Binder design against a UPF0033 domain-containing protein from Bacillota

The target, a UPF0033 domain-containing protein: MEIDVRGLSCPIPVIRTKAAVEKGEKSLLIMGDTEVARENVAKYLKGAGFSIVDNGVENGVWCIKAEK

The starting antibody Fv, with heavy and light chains each numbered sequentially: VH: EVKLVESGGGLVQPGGSRKLSCAASGFTFSNYDMAWVRQAPGKGPEWVAFILDEGDNKYYADTVTGRFTISRENAKNTLYLEMSSLRSEDTAMYYCARVELLDDVGFVYDYWGQGTSVTVSS VL: DVVMTQTPLSLPVSLGDQASISCRSSQSLVDFLGYNLLHWYLQKPGQSPKLLIYKASTRASGVPDRFSGSGSGTDFTLKISRVEAEDLGVYFCSQTLYDLATFGGGTKLEIK

Folding the sequences together gives this model.
């Protein structure tokens, strides 16, 4: 599932990610544009039992790929 | 039956402190994110604090950041709000609210308690 | 910051009338999936708010079909097709796209 949280402030990126996880999604691609959101989303996903497959930044846009 | 019961309100002097409690029953408390939402007389509701089900992830409105602390004891089915450095603008009814996550990556506050009143006298 | 503006502030009606309440957002409430994250609550006298409508048009469980929501983007409407005494109170709109949440100032539905 792809989730776009660019332009959204803490804590909305985590809440969006949590909603997808609770829907039963096991493969996520999340993109955003603040470092606080990147850290918070990664922290949430690890606590929810996901493995972070990729976590990078390009041109001010971060992308996290996570799988369970 | 979902039930949320707030307590701990009352009259407080400016600069004072107060701790609110919310007793939850009728659902598996540890499975739900929770919030405190306040409502000043004659005004719309205003969220003040939000806590994820695991209890470690906490979020605050700008109007209360640094003064209020949300917490939960999942083993006791209880939500808390510690308030300090209270101001007259903190005068409101304080509601405990349950967060229902929507399938489409949103949420609502689907159950609210009856509220506990906090009055900060000037 | 998102500003939610409700009109009218007070709506006097007779029982059985149709009622229409407006909510306007300073920013679009459409999320990346195309959903409008605009919700409606009713607060009856002496009670806490209760959820009526979520995602602009979906009725919450147990809400009668005389309540309907519509609108998209920045302009939203709640309609009550035949007002009953139990419908009286203050209606609040709320958005959850940008924060945890912003509420409107309310519309009081009352008897003429």
């Amino acid at each position: 599932m792809e989730i776009d949280v660019r332009g959204l402030s803490c804590p909305i990126p985590v809440i969006r990610t949590k909603a997808a996880v609770e829907k039963g999604e096991k493969s996520l691609l999340i993109m955003g544009d603040t470092e606080v959101a990147r850290e918070n989303v990664a922290k949430y996903l690890k606590g929810a039992g996901f493995s972070i497959v990729d976590n990078g930044v390009e041109n001010g846009v971060w992308c996290i790929k996570a799988e369970k | 039956e979902v039930k949320l019961v707030e307590s701990g309100g009352g009259l407080v002097q400016p600069g004072g402190s107060r701790k609110l409690s919310c007793a939850a029953s009728g659902f598996t408390f540890s499975n739900y994110d929770m919030a405190w939402v306040r409502q000043a007389p004659g005004k719309g509701p205003e969220w003040v604090a939000f806590i994820l089900d695991e209890g470690d992830n906490k979020y605050y409105a700008d109007t209360v950041t640094g003064r209020f602390t949300i917490s939960r004891e999942n083993a006791k089915n209880t939500l808390y709000l510690e308030m300090s450095s209270l101001r007259s603008e903190d005068t409101a009814m304080y509601y405990c609210a349950r967060v229902e996550l929507l399938d489409d990556v949103g949420f609502v506050y689907d159950y609210w308690g009856q509220g506990t009143s906090v009055t900060v006298s000037s | 910051d998102v500003v939610m503006t409700q009109t009218p502030l007070s709506l006097p009606v007779s029982l059985g009338d149709q009622a229409s309440i407006s909510c306007r957002s300073s920013q679009s409430l459409v999320d990346f999936l195309g959903y409008n994250l605009l919700h409606w609550y009713l607060q009856k006298p002496g009670q806490s708010p209760k959820l009526l409508i979520y995602k602009a048009s979906t009725r919450a469980s147990g809400v009668p079909d005389r309540f309907s929501g519509s609108g998209s983007g920045t302009d939203f409407t709640l309609k009550i097709s035949r007002v009953e005494a139990e419908d009286l109170g203050v209606y609040f709109c709320s958005q959850t796209l940008y924060d945890l949440a912003t509420f409107g100032g309310g519309t009081k539905l009352e008897i003429k």

All structures and outcomes here are computational predictions of the interface, not measurements.

1. Are heavy-chain L101W and light-chain D99W together deleterious to binding? Result: Yes, they are predicted to be deleterious, so the starting design remains the template, the best design so far. Heavy-chain Leu101 rests against target Lys18 and Glu22, while light-chain Asp99 only grazes target Ile12. The variant cannot be placed reliably on the target, so its contacts are unknown. One or both tryptophans may be too bulky.

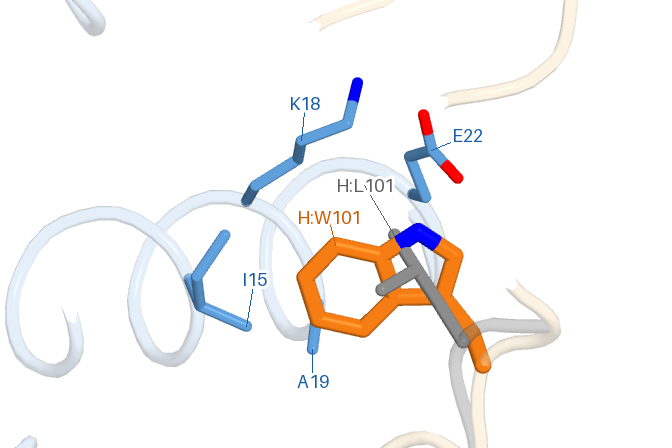
Heavy-chain L101W is overlaid on the template's pose near target Ile15, Lys18, Ala19 and Glu22, with the old side chain gray, the new one orange and target residues blue. The close-ups each come from a single predicted structure, whose polar contacts are dashed; the text counts only contacts that most of the models share.

2. What do heavy-chain D103P and light-chain D99T do to binding? Result: They strengthen predicted binding, and this variant becomes the template. Before and after, heavy-chain residue 103 only brushes target Lys23, and light-chain residue 99 only brushes target Ile12. However, heavy-chain Asp104 gains a salt bridge to target Lys23. Proline may steady the CDR-H3 loop and position that neighbouring aspartate, though neither change is tested alone.

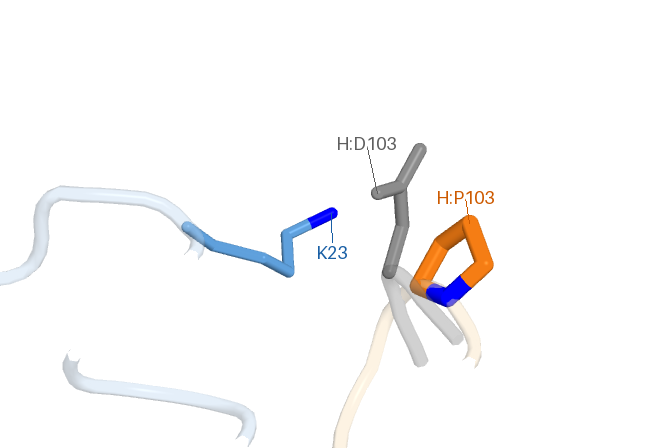
Heavy-chain D103P is shown with target Lys23.

3. Would you expect heavy-chain D56E, V105G and F107I to help the binder engage the target? Result: Yes, they are predicted to help, and all are carried forward. Heavy-chain Val105 packs against target Arg16 and shares a backbone hydrogen bond with it. Gly105 merely skims target Arg16 and Ala19, but heavy-chain Asp104 gains a backbone hydrogen bond with that arginine. Heavy-chain residue 56 still lacks a stable contact, residue 107 still grazes target Ile15, and heavy-chain Leu101 loses its packing against target Glu22. Glycine might let the loop settle differently, but the contacts do not clearly explain the gain.

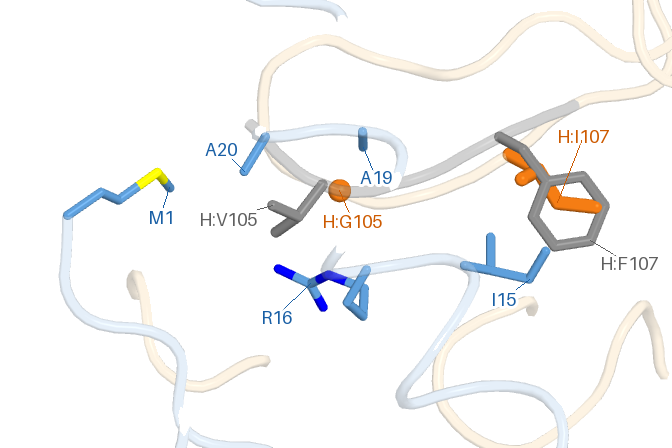
Heavy-chain V105G and F107I are shown with target Met1, Ile15, Arg16, Ala19 and Ala20.

4. Do heavy-chain L52I and light-chain Y98L leave binding better or worse than the template's? Result: Worse, by prediction, so the template stays. Heavy-chain Leu52 lies against target Lys18 and Tyr44, whereas Ile52 keeps only the lysine. Light-chain Tyr98 packs against target Leu8, whereas Leu98 hardly reaches target Leu8 and Ile12. Earlier branching at one site and a missing ring at the other probably loosen the fit.

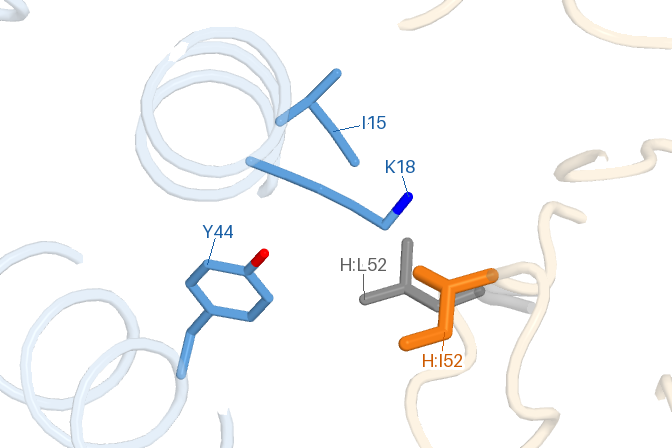
Heavy-chain L52I is shown with target Ile15, Lys18 and Tyr44.

5. Would a variant with heavy-chain D53Y and Y59V be a stronger or a weaker candidate? Result: Much weaker, the prediction suggests, and it is dropped. In the template, heavy-chain Asp53 forms a salt bridge with target Lys18, despite sitting near the like-charged target Glu22. Heavy-chain Tyr59 covers target Cys10 and Pro11. The variant has no dependable pose, but removing both a charge partner and a broad ring could account for the decline.

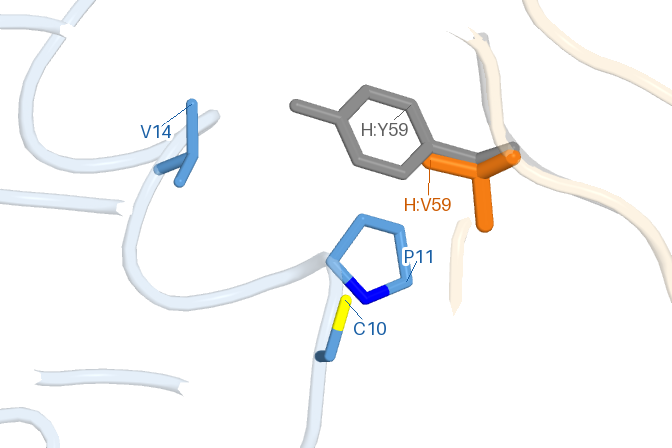
Heavy-chain Y59V is overlaid on the template's pose near target Cys10, Pro11 and Val14.

6. Claim: a variant with heavy-chain F50Y and Y109F binds about as well as the template. True or false? Result: False; it is predicted to bind better and becomes the template. Heavy-chain residue 50 meets target Ile15 with either ring, and residue 109 has no lasting contact in either form. Elsewhere, heavy-chain Trp47 gains packing with target Pro11, heavy-chain Tyr59 reaches target Asn40, and a backbone hydrogen bond joins heavy-chain Glu56 to target Lys43. Target Arg16 loses its hydrogen bond with heavy-chain Asp104 and its salt bridge with light-chain Asp31, while light-chain Phe32 leaves target Ile3. The benefit may come from closer seating around CDR-H2.

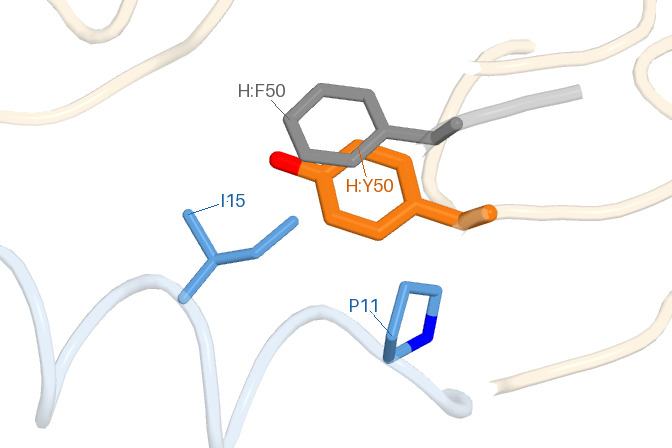
Heavy-chain F50Y is shown with target Pro11 and Ile15.

7. Are heavy-chain D33F and Y50F deleterious to binding? Result: Yes, severely so in the prediction, and neither is kept. Heavy-chain Asp33 forms a salt bridge with target Lys18, which Phe33 can only lean against. Heavy-chain Phe50 keeps target Ile15 and adds Pro11. Light-chain contacts with target Arg16 and Ile3 return, but heavy-chain Leu52 loses target Lys18 and Tyr44, and heavy-chain Glu56 loses its bond with target Lys43. The lost charge pairing is a likely cause, although undoing F50Y may contribute.

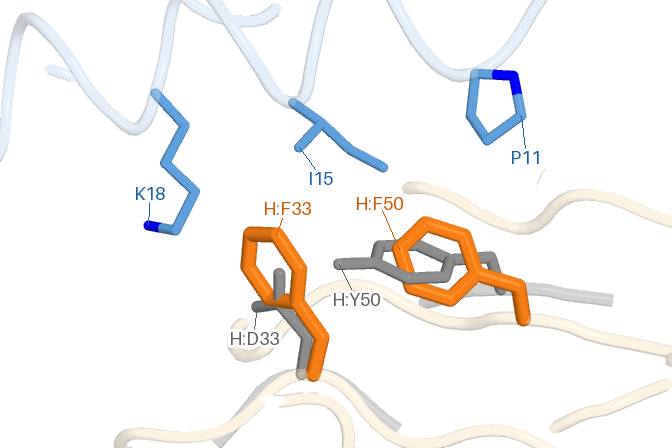
Heavy-chain Y50F and D33F are shown with target Pro11, Ile15 and Lys18.

8. What do heavy-chain K58Q and light-chain L97Y do to binding? Result: They strengthen modelled binding, and both enter the template. Light-chain Leu97 only skims target Leu8, Ile12 and Arg16. Tyr97 packs against that arginine, while light-chain Phe32 gives up its contact there. An aromatic ring suits arginine's long chain and flat charged end, which may explain the gain. Heavy-chain residue 58 has no stable contact either way, though removing its positive charge could also help against this lysine-rich site.

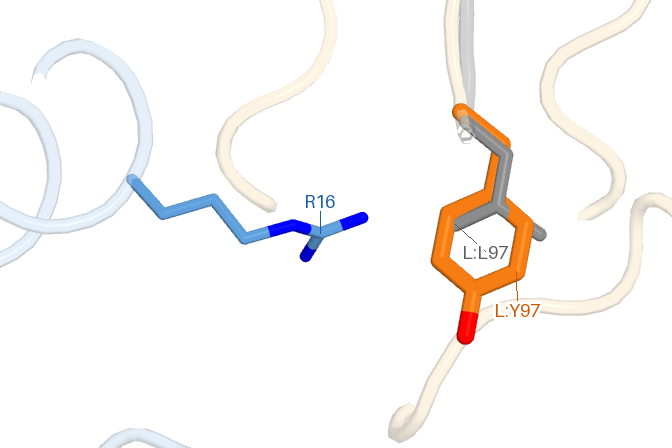
Light-chain L97Y is shown with target Arg16.

9. Would you expect heavy-chain N31S and light-chain Y35N to help the binder engage the target? Result: No, predicted engagement seems unaffected, and the template is retained. Neither position holds a consistent contact with the target before or after, which probably explains why smaller side chains are tolerated.

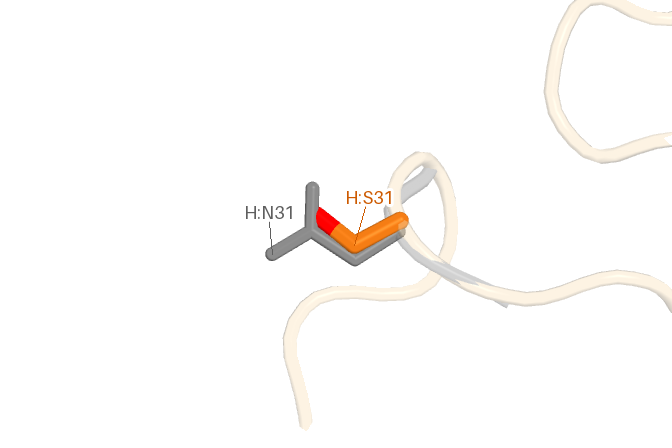
Heavy-chain N31S is shown, with no target residue near enough to draw.

10. Do heavy-chain Y59F, L101H and I107F leave binding better or worse than the template's? Result: Far worse, as computed, so they are discarded. Heavy-chain Phe59 keeps the tyrosine's packing with target Cys10, Pro11, Val14 and Asn40, and heavy-chain residue 107 lies against target Ile15 in both forms. Heavy-chain Leu101 rests on target Lys18 and Ala19, but His101 meets Ile15 instead. Light-chain Phe32 regains target Arg16. Lost leucine packing may matter, but so may the missing hydroxyl at 59 or the extra bulk at 107.

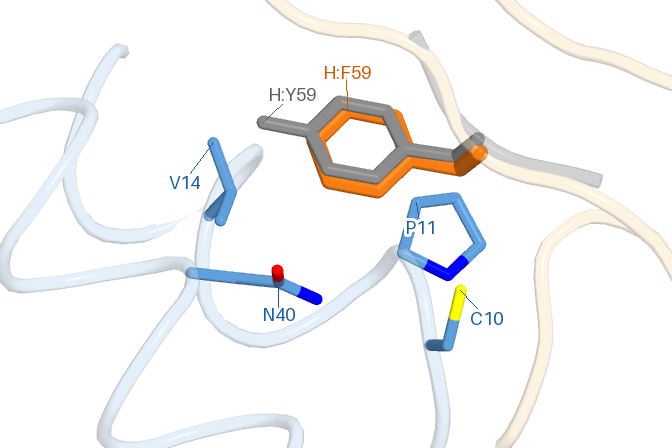
Heavy-chain Y59F is shown with target Cys10, Pro11, Val14 and Asn40.

11. Would a variant with heavy-chain N57Y and Y59R be a stronger or a weaker candidate? Result: Weaker, by prediction, and the template stands. Heavy-chain Asn57 grazes target Lys43 and Tyr44, whereas Tyr57 packs against target Pro11, Val14 and Asn40. Heavy-chain Arg59 keeps target Cys10 and Pro11 but gives up Val14 and Asn40, so the new ring largely replaces existing contacts. Gains elsewhere include a salt bridge from heavy-chain Asp104 to target Lys23. These apparently fail to offset the links lost between heavy-chain Glu56 and target Lys43, heavy-chain Ile107 and target Ile15, and light-chain Tyr97 and target Arg16.

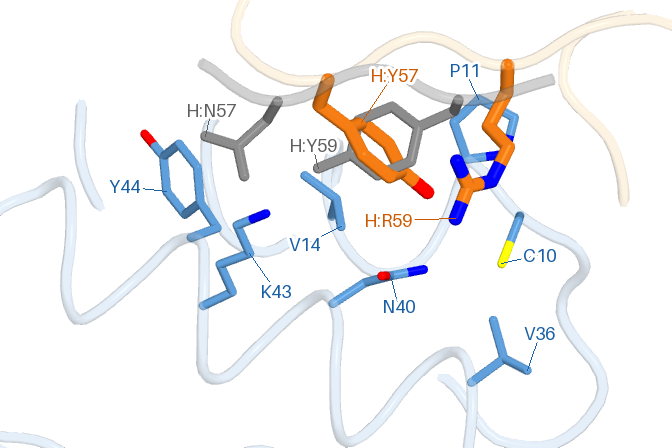
Heavy-chain Y59R and N57Y are shown with target Cys10, Pro11, Val14, Val36, Asn40, Lys43 and Tyr44.

12. Claim: a variant with heavy-chain D33G and D53Q and light-chain D31E binds about as well as the template. True or false? Result: False; its predicted binding is far worse, and it is set aside. Heavy-chain Asp33 and Asp53 each pair with the charge of target Lys18. Gly33 makes no steady contact, and Gln53 offers the lysine only a neutral hydrogen bond. Light-chain residue 31 brushes target Arg16 either way, while light-chain Tyr97 trades its packing there for a backbone hydrogen bond. Together with variants 5 and 7, this suggests that target Lys18 needs acidic partners.

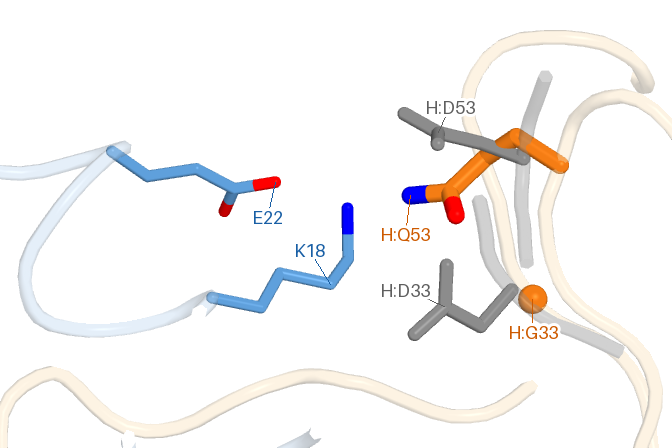
Heavy-chain D53Q and D33G are shown with target Lys18 and Glu22.

13. Are heavy-chain N57H and G105P deleterious to binding? Result: Yes, they are computed to be deleterious, and neither is adopted. Heavy-chain His57 packs against target Lys43 and Tyr44, which Asn57 only grazes, yet heavy-chain Glu56 loses its backbone hydrogen bond with that lysine. Heavy-chain Gly105 skims target Ile15, Arg16 and Ala19, but Pro105 skims only Arg16, and heavy-chain Leu101 loses target Ala19. Either change may disturb its loop enough to outweigh the added packing.

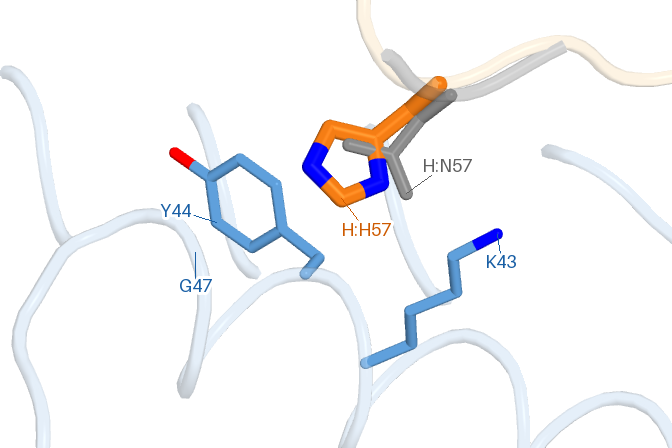
Heavy-chain N57H is shown with target Lys43, Tyr44 and Gly47.

14. What do heavy-chain N57G and P103S do to binding? Result: They weaken predicted binding, so the template is unchanged. Heavy-chain Gly57 loses the asparagine's light touch on target Lys43 and Tyr44, while heavy-chain Ser103 brushes target Ala19 and Lys23 as proline does. Heavy-chain Tyr50 gains target Pro11, but the bond between heavy-chain Glu56 and target Lys43 disappears again. Asn57 may support the loop shape that this bond requires, and both changes could add unhelpful flexibility.

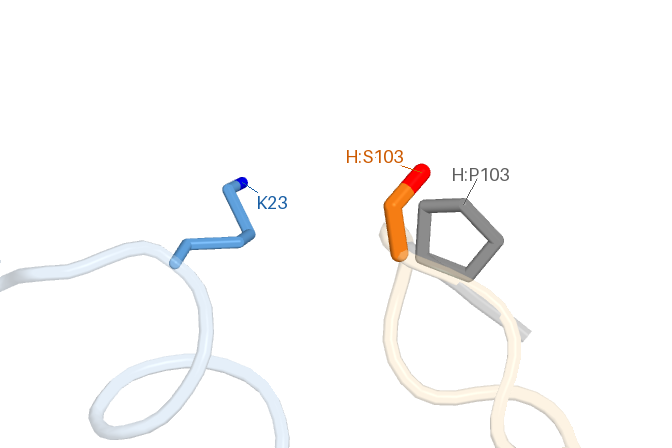
Heavy-chain P103S is shown with target Lys23.

15. Would you expect heavy-chain Y59N and L101I with light-chain L100R to help the binder engage the target? Result: No, they are predicted to hinder it greatly and are not kept. Heavy-chain Asn59 retains target Cys10 and Pro11 and hydrogen-bonds to Asn40, but lacks the tyrosine's contact with Val14. Heavy-chain Ile101 keeps target Lys18 and Ala19 and adds Ile15. Light-chain Leu100 sits against target Pro11, whereas Arg100 only grazes Ser9, Cys10 and Pro11. The backbone hydrogen bond between light-chain Tyr98 and target Ser9 also goes. Despite new heavy-chain packing elsewhere, polar replacements seem poorly suited to this largely nonpolar patch.

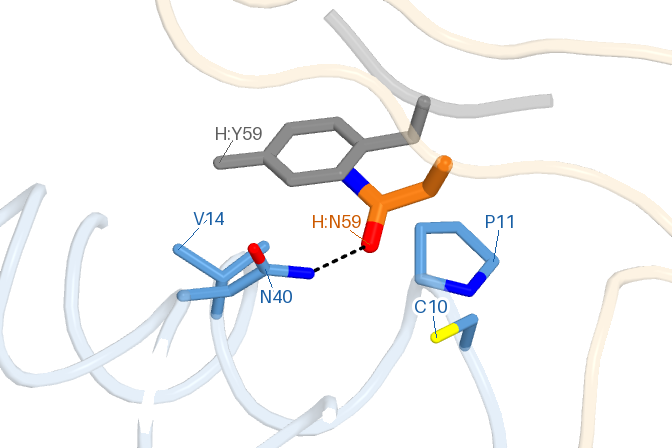
Heavy-chain Y59N is shown with target Cys10, Pro11, Val14 and Asn40.

The best design overall is variant 8, which has a confidently modelled interface and is predicted to bind far better than the start. It carries heavy-chain F50Y, D56E, K58Q, D103P, V105G, F107I and Y109F, with light-chain L97Y and D99T.

Its sequence is: VH: EVKLVESGGGLVQPGGSRKLSCAASGFTFSNYDMAWVRQAPGKGPEWVAYILDEGENQYYADTVTGRFTISRENAKNTLYLEMSSLRSEDTAMYYCARVELLPDGGIVFDYWGQGTSVTVSS VL: DVVMTQTPLSLPVSLGDQASISCRSSQSLVDFLGYNLLHWYLQKPGQSPKLLIYKASTRASGVPDRFSGSGSGTDFTLKISRVEAEDLGVYFCSQTYYTLATFGGGTKLEIK

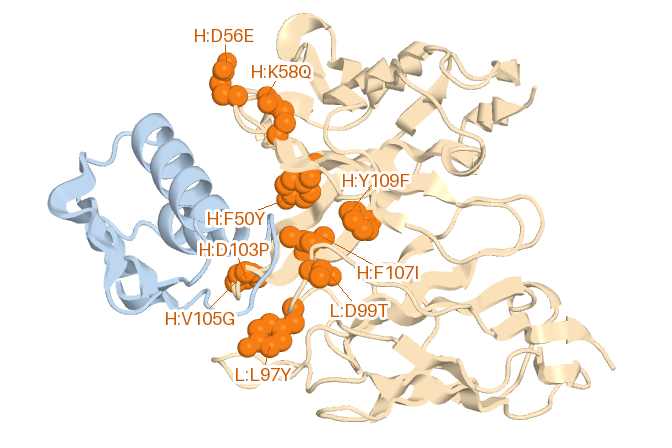
The final complex is shown with the target pale blue, the binder pale orange and the side chains that differ from the start as orange spheres.

The predictions favor acidic side chains at heavy-chain 33 and 53 to pair with target Lys18, with leucines at heavy-chain 52 and 101 packing along that lysine. Around target Pro11, they favor aromatic and nonpolar cover from heavy-chain Trp47 and Tyr59 and light-chain Leu100. Heavy-chain Tyr50 and Ile107 meet target Ile15, and light-chain Tyr97 supplies a ring for target Arg16. Backbone hydrogen bonds join light-chain Tyr98 to target Ser9 and heavy-chain Glu56 to target Lys43. Heavy-chain Asn57, Pro103 and Gly105 touch little but may set useful loop shapes.

Because every variant combines changes, advice on any single position is an inference. With that caution, the predictions disfavor removing the acids beside target Lys18, replacing heavy-chain Asn57, Tyr59 or Leu101, trimming the packing at heavy-chain 52 or light-chain 98, and putting arginine at light-chain 100.